Engineer: The target is a copper chaperone from Paraburkholderia, or possibly one domain of it. Its helices mix aromatic and aliphatic side chains with charged ones, so a binder has to cover greasy surface without burying charges unpartnered.

The target sequence is: MKSRRKHSAKVRKVFNRYFDGRAKMKFSVKEAIHSDDISRIERAMKSVDGDAKVDVNVTTNTVSVDSWLMPEEFFVAFYDEDYNVGILEA

The starting minibinder, 88 residues long, is: MSEFKKFVENLLDELVEDVKKAKSLEELVEKINYVMEVKKKITEILVEALREDPDLKDEVVAIFRILREARKKLEDNFEDFVEEYLLQ

A model of the two together, with the target as the first chain:
């Protein structure tokens, strides 16, 4: 795969606004999440979309993500960080 | 589920190649929108399947990676077309 990192980031922003709609997603985490998981999860979600609004709720063991990107992008990011998640809202 | 993965892979390969055949920006946008709608329907199917059977997680992730790669190809095609179109 040819990576054009500078151009791909710019194209992704334009592409997102043109072809996607902003959506709220909610994920359940199978493992109990603690306060020290918050920053790790936030970094993982923001590594996918730096403009994502992320809310980690340790009481309900859920993560809410508001982004222009589709749930599959974030699901893979959870998987890569060894979190078992289900998709509650997409 | 491995049959579904192959189906998705082949379908998206065909649709992405069809996007390359666009001869106008209007046609390009239409073809990309179609692929994005197909991706959305596949995602809905996978989310429902995973809810019903969590043991499908690894295959669902593999298919999500296929969807992500297809999107990257669409982004590349879109950029290439726009640059070429504006140069003309």
């Amino acid at each position: 795969m040819k990576s054009r990192r500078k151009h791909s980031a710019k194209v992704r922003k334009v592409f997102n606004r043109y072809f996607d709609g902003r959506a709220k997603m909610k994920f359940s985490v199978k493992e109990a999440i603690h306060s020290d998981d918050i920053s790790r999860i936030e970094r993982a979600m923001k590594s996918v979309d730096g403009d994502a609004k992320v809310d980690v709720n340790v009481t309900t063991n859920t993560v809410s993500v508001d982004s222009w990107l589709m749930p599959e992008e974030f699901f893979v990011a959870f998987y890569d960080e060894d979190y078992n998640v289900g998709i509650l809202e997409a | 589920m491995s049959e579904f993965k192959k189906f998705v892979e082949n379908l998206l390969d065909e649709l992405v190649e069809d996007v390359k055949k666009a001869k106008s920006l209007e046609e390009l946008v239409e073809k990309i929108n179609y692929v994005m709608e197909v991706k959305k329907k596949i995602t809905e199917i996978l989310v429902e399947a995973l809810r019903e059977d969590p043991d499908l997680k690894d295959e669902v992730v593999a298919i999500f990676r296929i969807l992500r790669e297809a999107r990257k190809k669409l982004e590349d095609n879109f950029e290439d077309f726009v640059e070429e179109y504006l140069l003309q």

Analyst: All structures and binding outcomes here come from computational prediction, not measurement. The starting binder has no reliable placement on the target.

Engineer: What comes of V to I at position 29 and F to R at position 64 in the binder?

Analyst: The pair is predicted to diminish binding. Helix 2 gains a methyl group and helix 3 trades a ring for a charge, but neither design docks convincingly, so contacts offer no explanation.

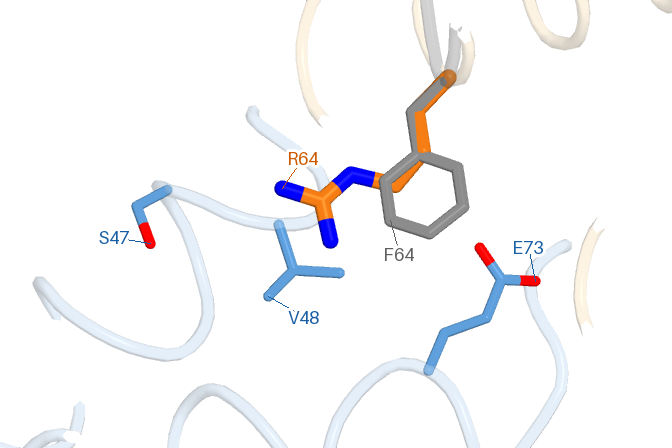
F to R at position 64 near target S47, V48 and E73, with the old binder overlaid on the new pose (old side chain gray, new orange, target residues blue). Throughout, dashed lines are the polar contacts of just the one model drawn; the text follows the consensus of the predictions, so the two can differ.

Engineer: And F to Q at position 64 with R to K at position 68?

Analyst: These helix 3 mutations are expected to reduce affinity. Placement remains uncertain. Both mutants so far remove binder F64, hinting that its ring matters, though neither isolates it.

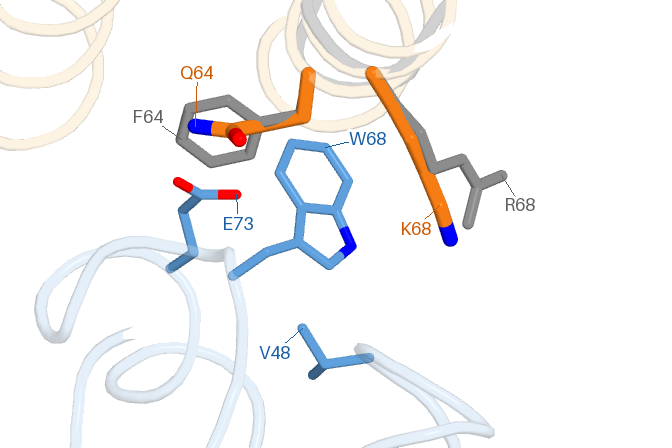
F to Q at position 64 and R to K at position 68 near target V48, W68 and E73, with the old binder overlaid on the new pose.

Engineer: What about N to R at position 33 and E to L at position 83?

Analyst: Predicted binding is about the same, so the start remains the incumbent. Contacts do emerge, without an overall gain: binder R33 rests on target F19, and binder L83 on target R4, H7 and V11.

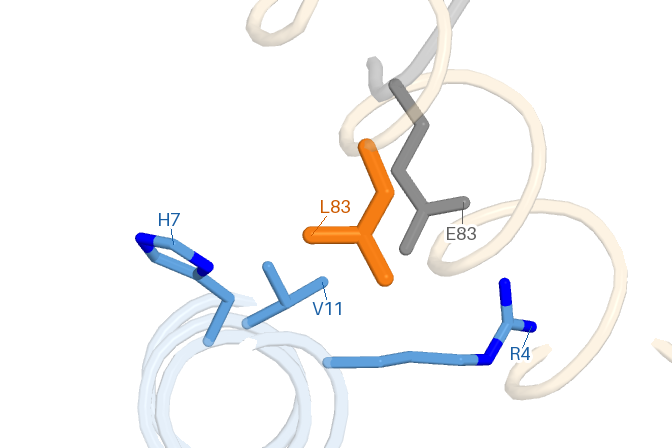
E to L at position 83 beside target R4, H7 and V11.

Engineer: How about K to R at position 72 with E to H at position 79?

Analyst: This mutant is predicted to boost binding and becomes the incumbent. The binder now has a defined placement, with its H79, on helix 3, against target V11. Binder R72 makes no lasting contact, but the two contributions cannot be separated.

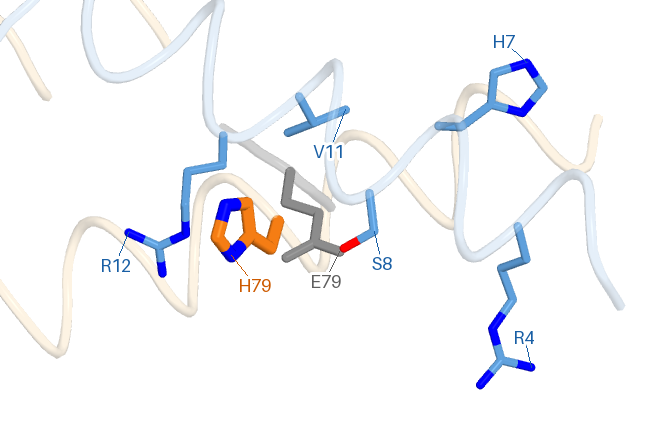
E to H at position 79 among target R4, H7, S8, V11 and R12.

Engineer: What follows from L to F at position 50 and F to R at position 78?

Analyst: Together they are expected to reduce affinity, and docking becomes uncertain. In the incumbent, binder L50 meets target F75, while binder F78 covers target V11, F15 and F19. Arginine probably suits that nonpolar patch poorly, since burying a charge is costly.

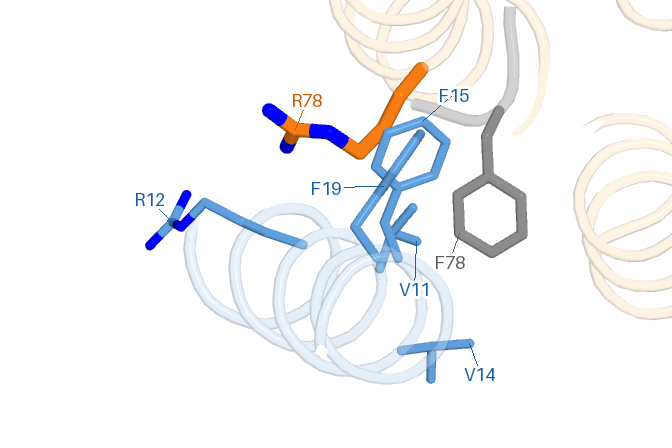
F to R at position 78 near target V11, R12, V14, F15 and F19.

Engineer: Take V to M at position 29 with E to L at position 83.

Analyst: That combination is predicted to diminish binding, leaving no dependable pose. Binder V29 lies against target Y18 and F19 beforehand, while binder E83 has no stable partner. Those contacts do not explain the decline.

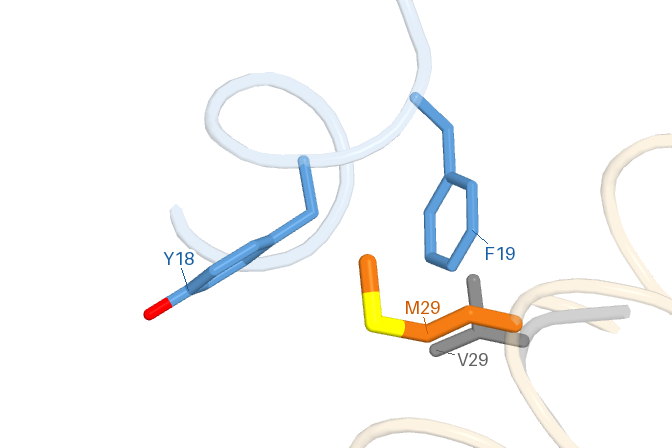
V to M at position 29 beside target Y18 and F19.

Engineer: And K to Y at position 39 plus F to W at position 78?

Analyst: They are expected to reduce affinity sharply, and the placement becomes unreliable. Tyrosine cannot replace the salt bridge from binder K39 to target E72. Tryptophan may also be too bulky for the space by target V11, F15 and F19.

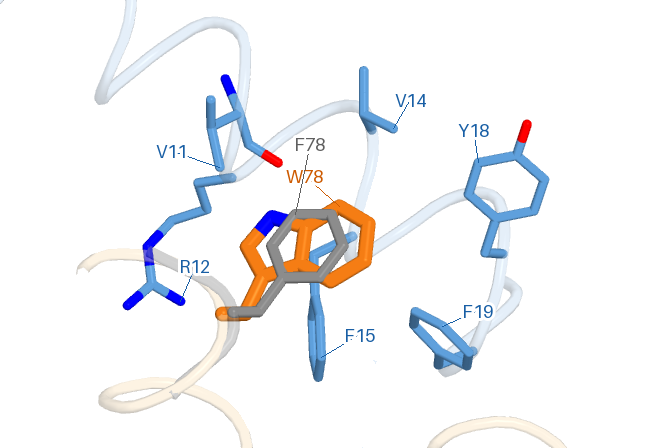
F to W at position 78 near target V11, V14, F15 and F19, with the mutant overlaid on the earlier pose.

Engineer: What do T to F at position 43 and E to L at position 83 do?

Analyst: They are predicted to boost binding, and both carry forward. On helix 2, binder T43 only grazes target E72, whereas phenylalanine lies against target P71, E72 and I87. Binder L83 just brushes target R4, where glutamate has no stable contact. The ring's broader coverage seems the likelier contributor.

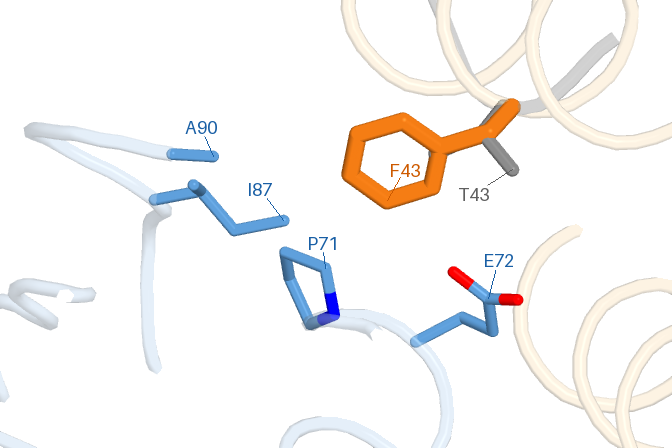
T to F at position 43 beside target P71, E72, I87 and A90.

Engineer: How does F to A at position 43 fare with D to K at position 58?

Analyst: This pairing is predicted to diminish binding greatly. Alanine keeps target E72 but cannot reach P71 or I87. Binder D58 hydrogen-bonds to target Y79, which lysine hardly touches. Either loss could matter.

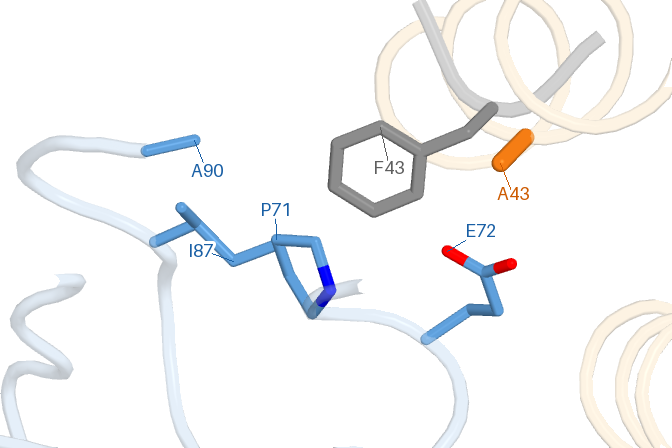
F to A at position 43 beside target P71, E72, I87 and A90.

Engineer: Consider V to M at position 29, E to A at position 75, H to E at position 79 and E to D at position 84.

Analyst: The set is expected to enhance affinity, giving a new incumbent. Binder M29 reaches target Y18 as well as F19, and binder A75 touches target R12 as well as F15. Binder positions 79 and 84, unengaged in the previous incumbent, find partners. The restored glutamate hydrogen-bonds to target S8, touches V11 and pairs with R12, while the aspartate pairs with target R4.

Elsewhere, binder D76 gains a salt bridge to target R12, binder R71 leaves target L69 for N16 and D20, and binder K57 loses its hydrogen bond to target N84. Acids meeting target arginines plausibly help, though no single mutation can take the credit.

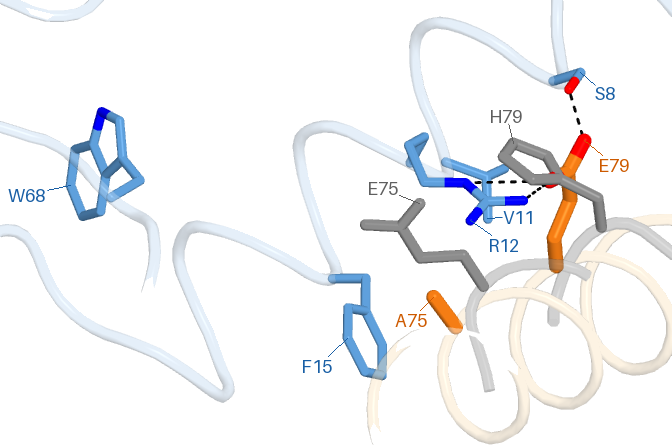
H to E at position 79 and E to A at position 75 near target S8, V11, R12 and F15.

Engineer: What of F to Y at position 43, K to Q at position 57, L to R at position 67 and R to Y at position 71?

Analyst: These are expected to reduce affinity markedly, despite new polar contacts. Binder Q57 hydrogen-bonds to target N84, and binder R67 and R68 form salt bridges with target E72 and E73, respectively. However, binder Y43 retains only target P71, binder Y71 lacks the salt bridge to target D20, and binder N33 and F78 lose target F19 and V14, respectively. The losses apparently outweigh the gains.

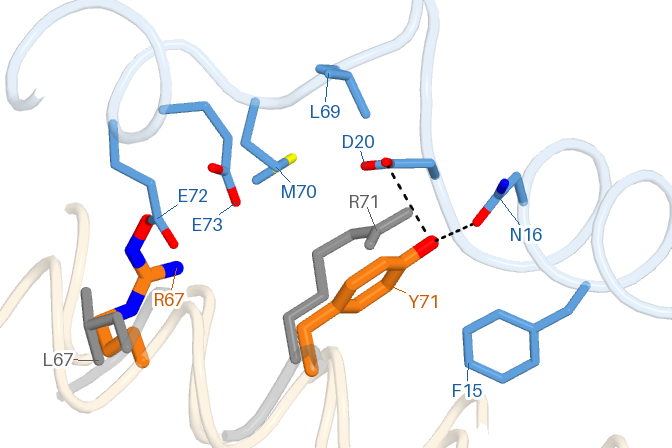
R to Y at position 71 and L to R at position 67 near target F15, N16, D20, E72 and E73.

Engineer: Suppose F to Y at position 43 comes with R to E at position 65?

Analyst: That is predicted to diminish binding severely. The pose shifts, and tyrosine leaves target P71 and I87 to lie on M70, E72 and E73, hydrogen-bonding to the last. Binder R65 touches target V76 and pairs with D80, whereas glutamate holds neither, perhaps through charge repulsion. Binder V47 and K57 gain contacts, but binder K39 loses its salt bridge and D58 its hydrogen bond.

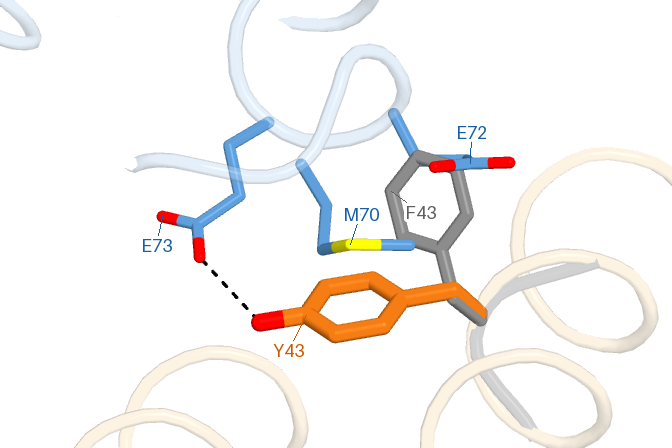
F to Y at position 43 near target M70, E72 and E73, with the old binder overlaid on the new pose.

Engineer: And F to R at position 64 with L to W at position 83?

Analyst: The two are expected to reduce affinity substantially, with no trustworthy placement left. In the incumbent, binder F64 rests on target E72 and F75, and binder L83 nestles among target R4, H7, S8 and V11. Lost aromatic packing or crowding by tryptophan could be responsible.

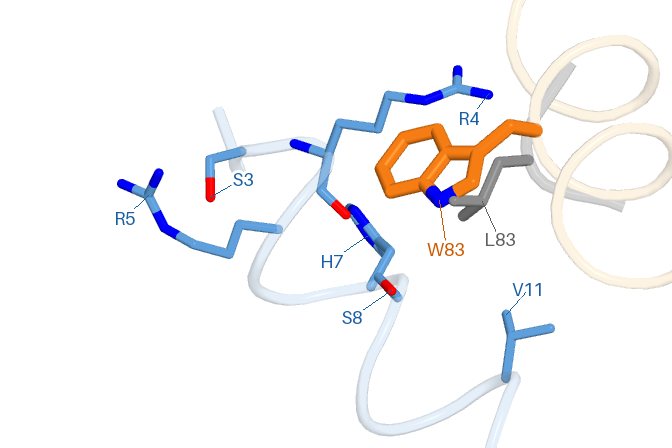
L to W at position 83 near target R4, H7, S8 and V11, with the mutant overlaid on the earlier pose.

Engineer: What about I to M at position 32, F to H at position 43, V to M at position 61 and F to V at position 78?

Analyst: They are predicted to diminish binding steeply, and docking is again uncertain. All alter existing packing: binder I32 and F78 share target F15 and F19, binder V61 meets target F75 and Y79, and binder F43 covers target P71 and I87. Flexible, smaller or more polar replacements may fit less snugly.

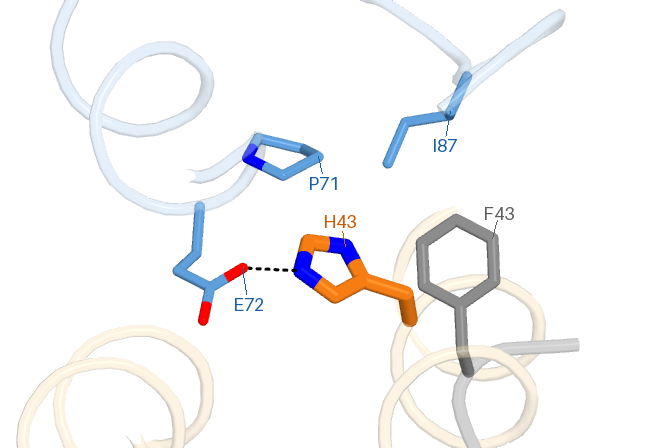
F to H at position 43 beside target P71, E72 and I87.

Engineer: How do N to G at position 33 and K to T at position 57 fare?

Analyst: They are expected to enhance affinity, and both are kept. Glycine only skims target F19, where asparagine sits against it. Threonine retains lysine's contact with target Y79 but drops N84. These thinner contacts do not explain the gain.

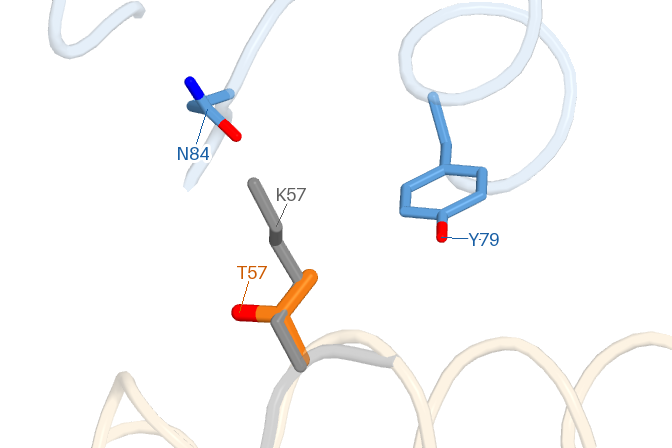
K to T at position 57 beside target Y79 and N84.

Engineer: And S to E at position 2 with F to L at position 4?

Analyst: Expected affinity is essentially unchanged, so the incumbent stays. Neither helix 1 position engages the target consistently, before or after.

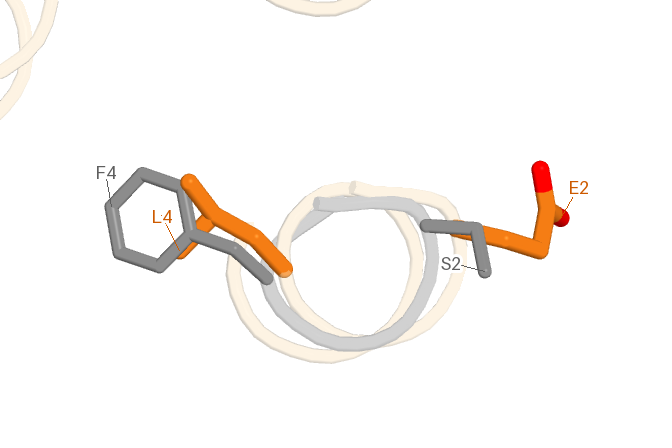
S to E at position 2 and F to L at position 4, with no target residue near enough to draw.

Engineer: Which design is best overall?

Analyst: The incumbent, which carries M29, G33, F43, T57, R72, A75, L83 and D84. Together, these mutations are predicted to boost binding greatly over the start, with a confidently modelled interface.

Its sequence is: MSEFKKFVENLLDELVEDVKKAKSLEELMEKIGYVMEVKKKIFEILVEALREDPDLTDEVVAIFRILREARRKLADNFEDFVLDYLLQ

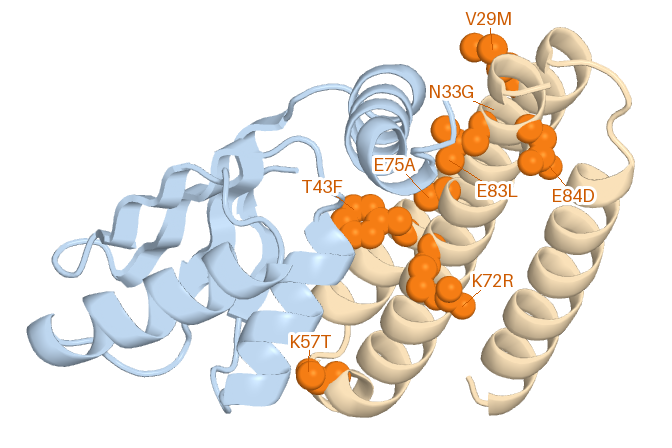
The final complex, with the target pale blue, the binder pale orange and side chains that differ from the start as orange spheres.

Engineer: What does this target want from a binder?

Analyst: The predictions favor a hydrophobic face on helices 2 and 3. They favor phenylalanine at binder position 43 against target P71 and I87, at 64 against target F75, and at 78 against target V11, V14, F15 and F19. Nonpolar binder M29, I32 and M36 gather around target F19, binder L50 and V61 cover target F75, and binder L83 reaches target V11.

Around that face they favor matched charges: binder K39, R65 and R71 opposite target E72, D80 and E73, respectively, and binder D76, E79 and D84 opposite target R12 and R4. Binder D58 adds a hydrogen bond to target Y79.

They disfavor replacing those phenylalanines, even with other aromatics, reversing the charge at binder position 58 or 65, and putting tryptophan at 83. Every mutant combines mutations, so each single-position preference remains an inference.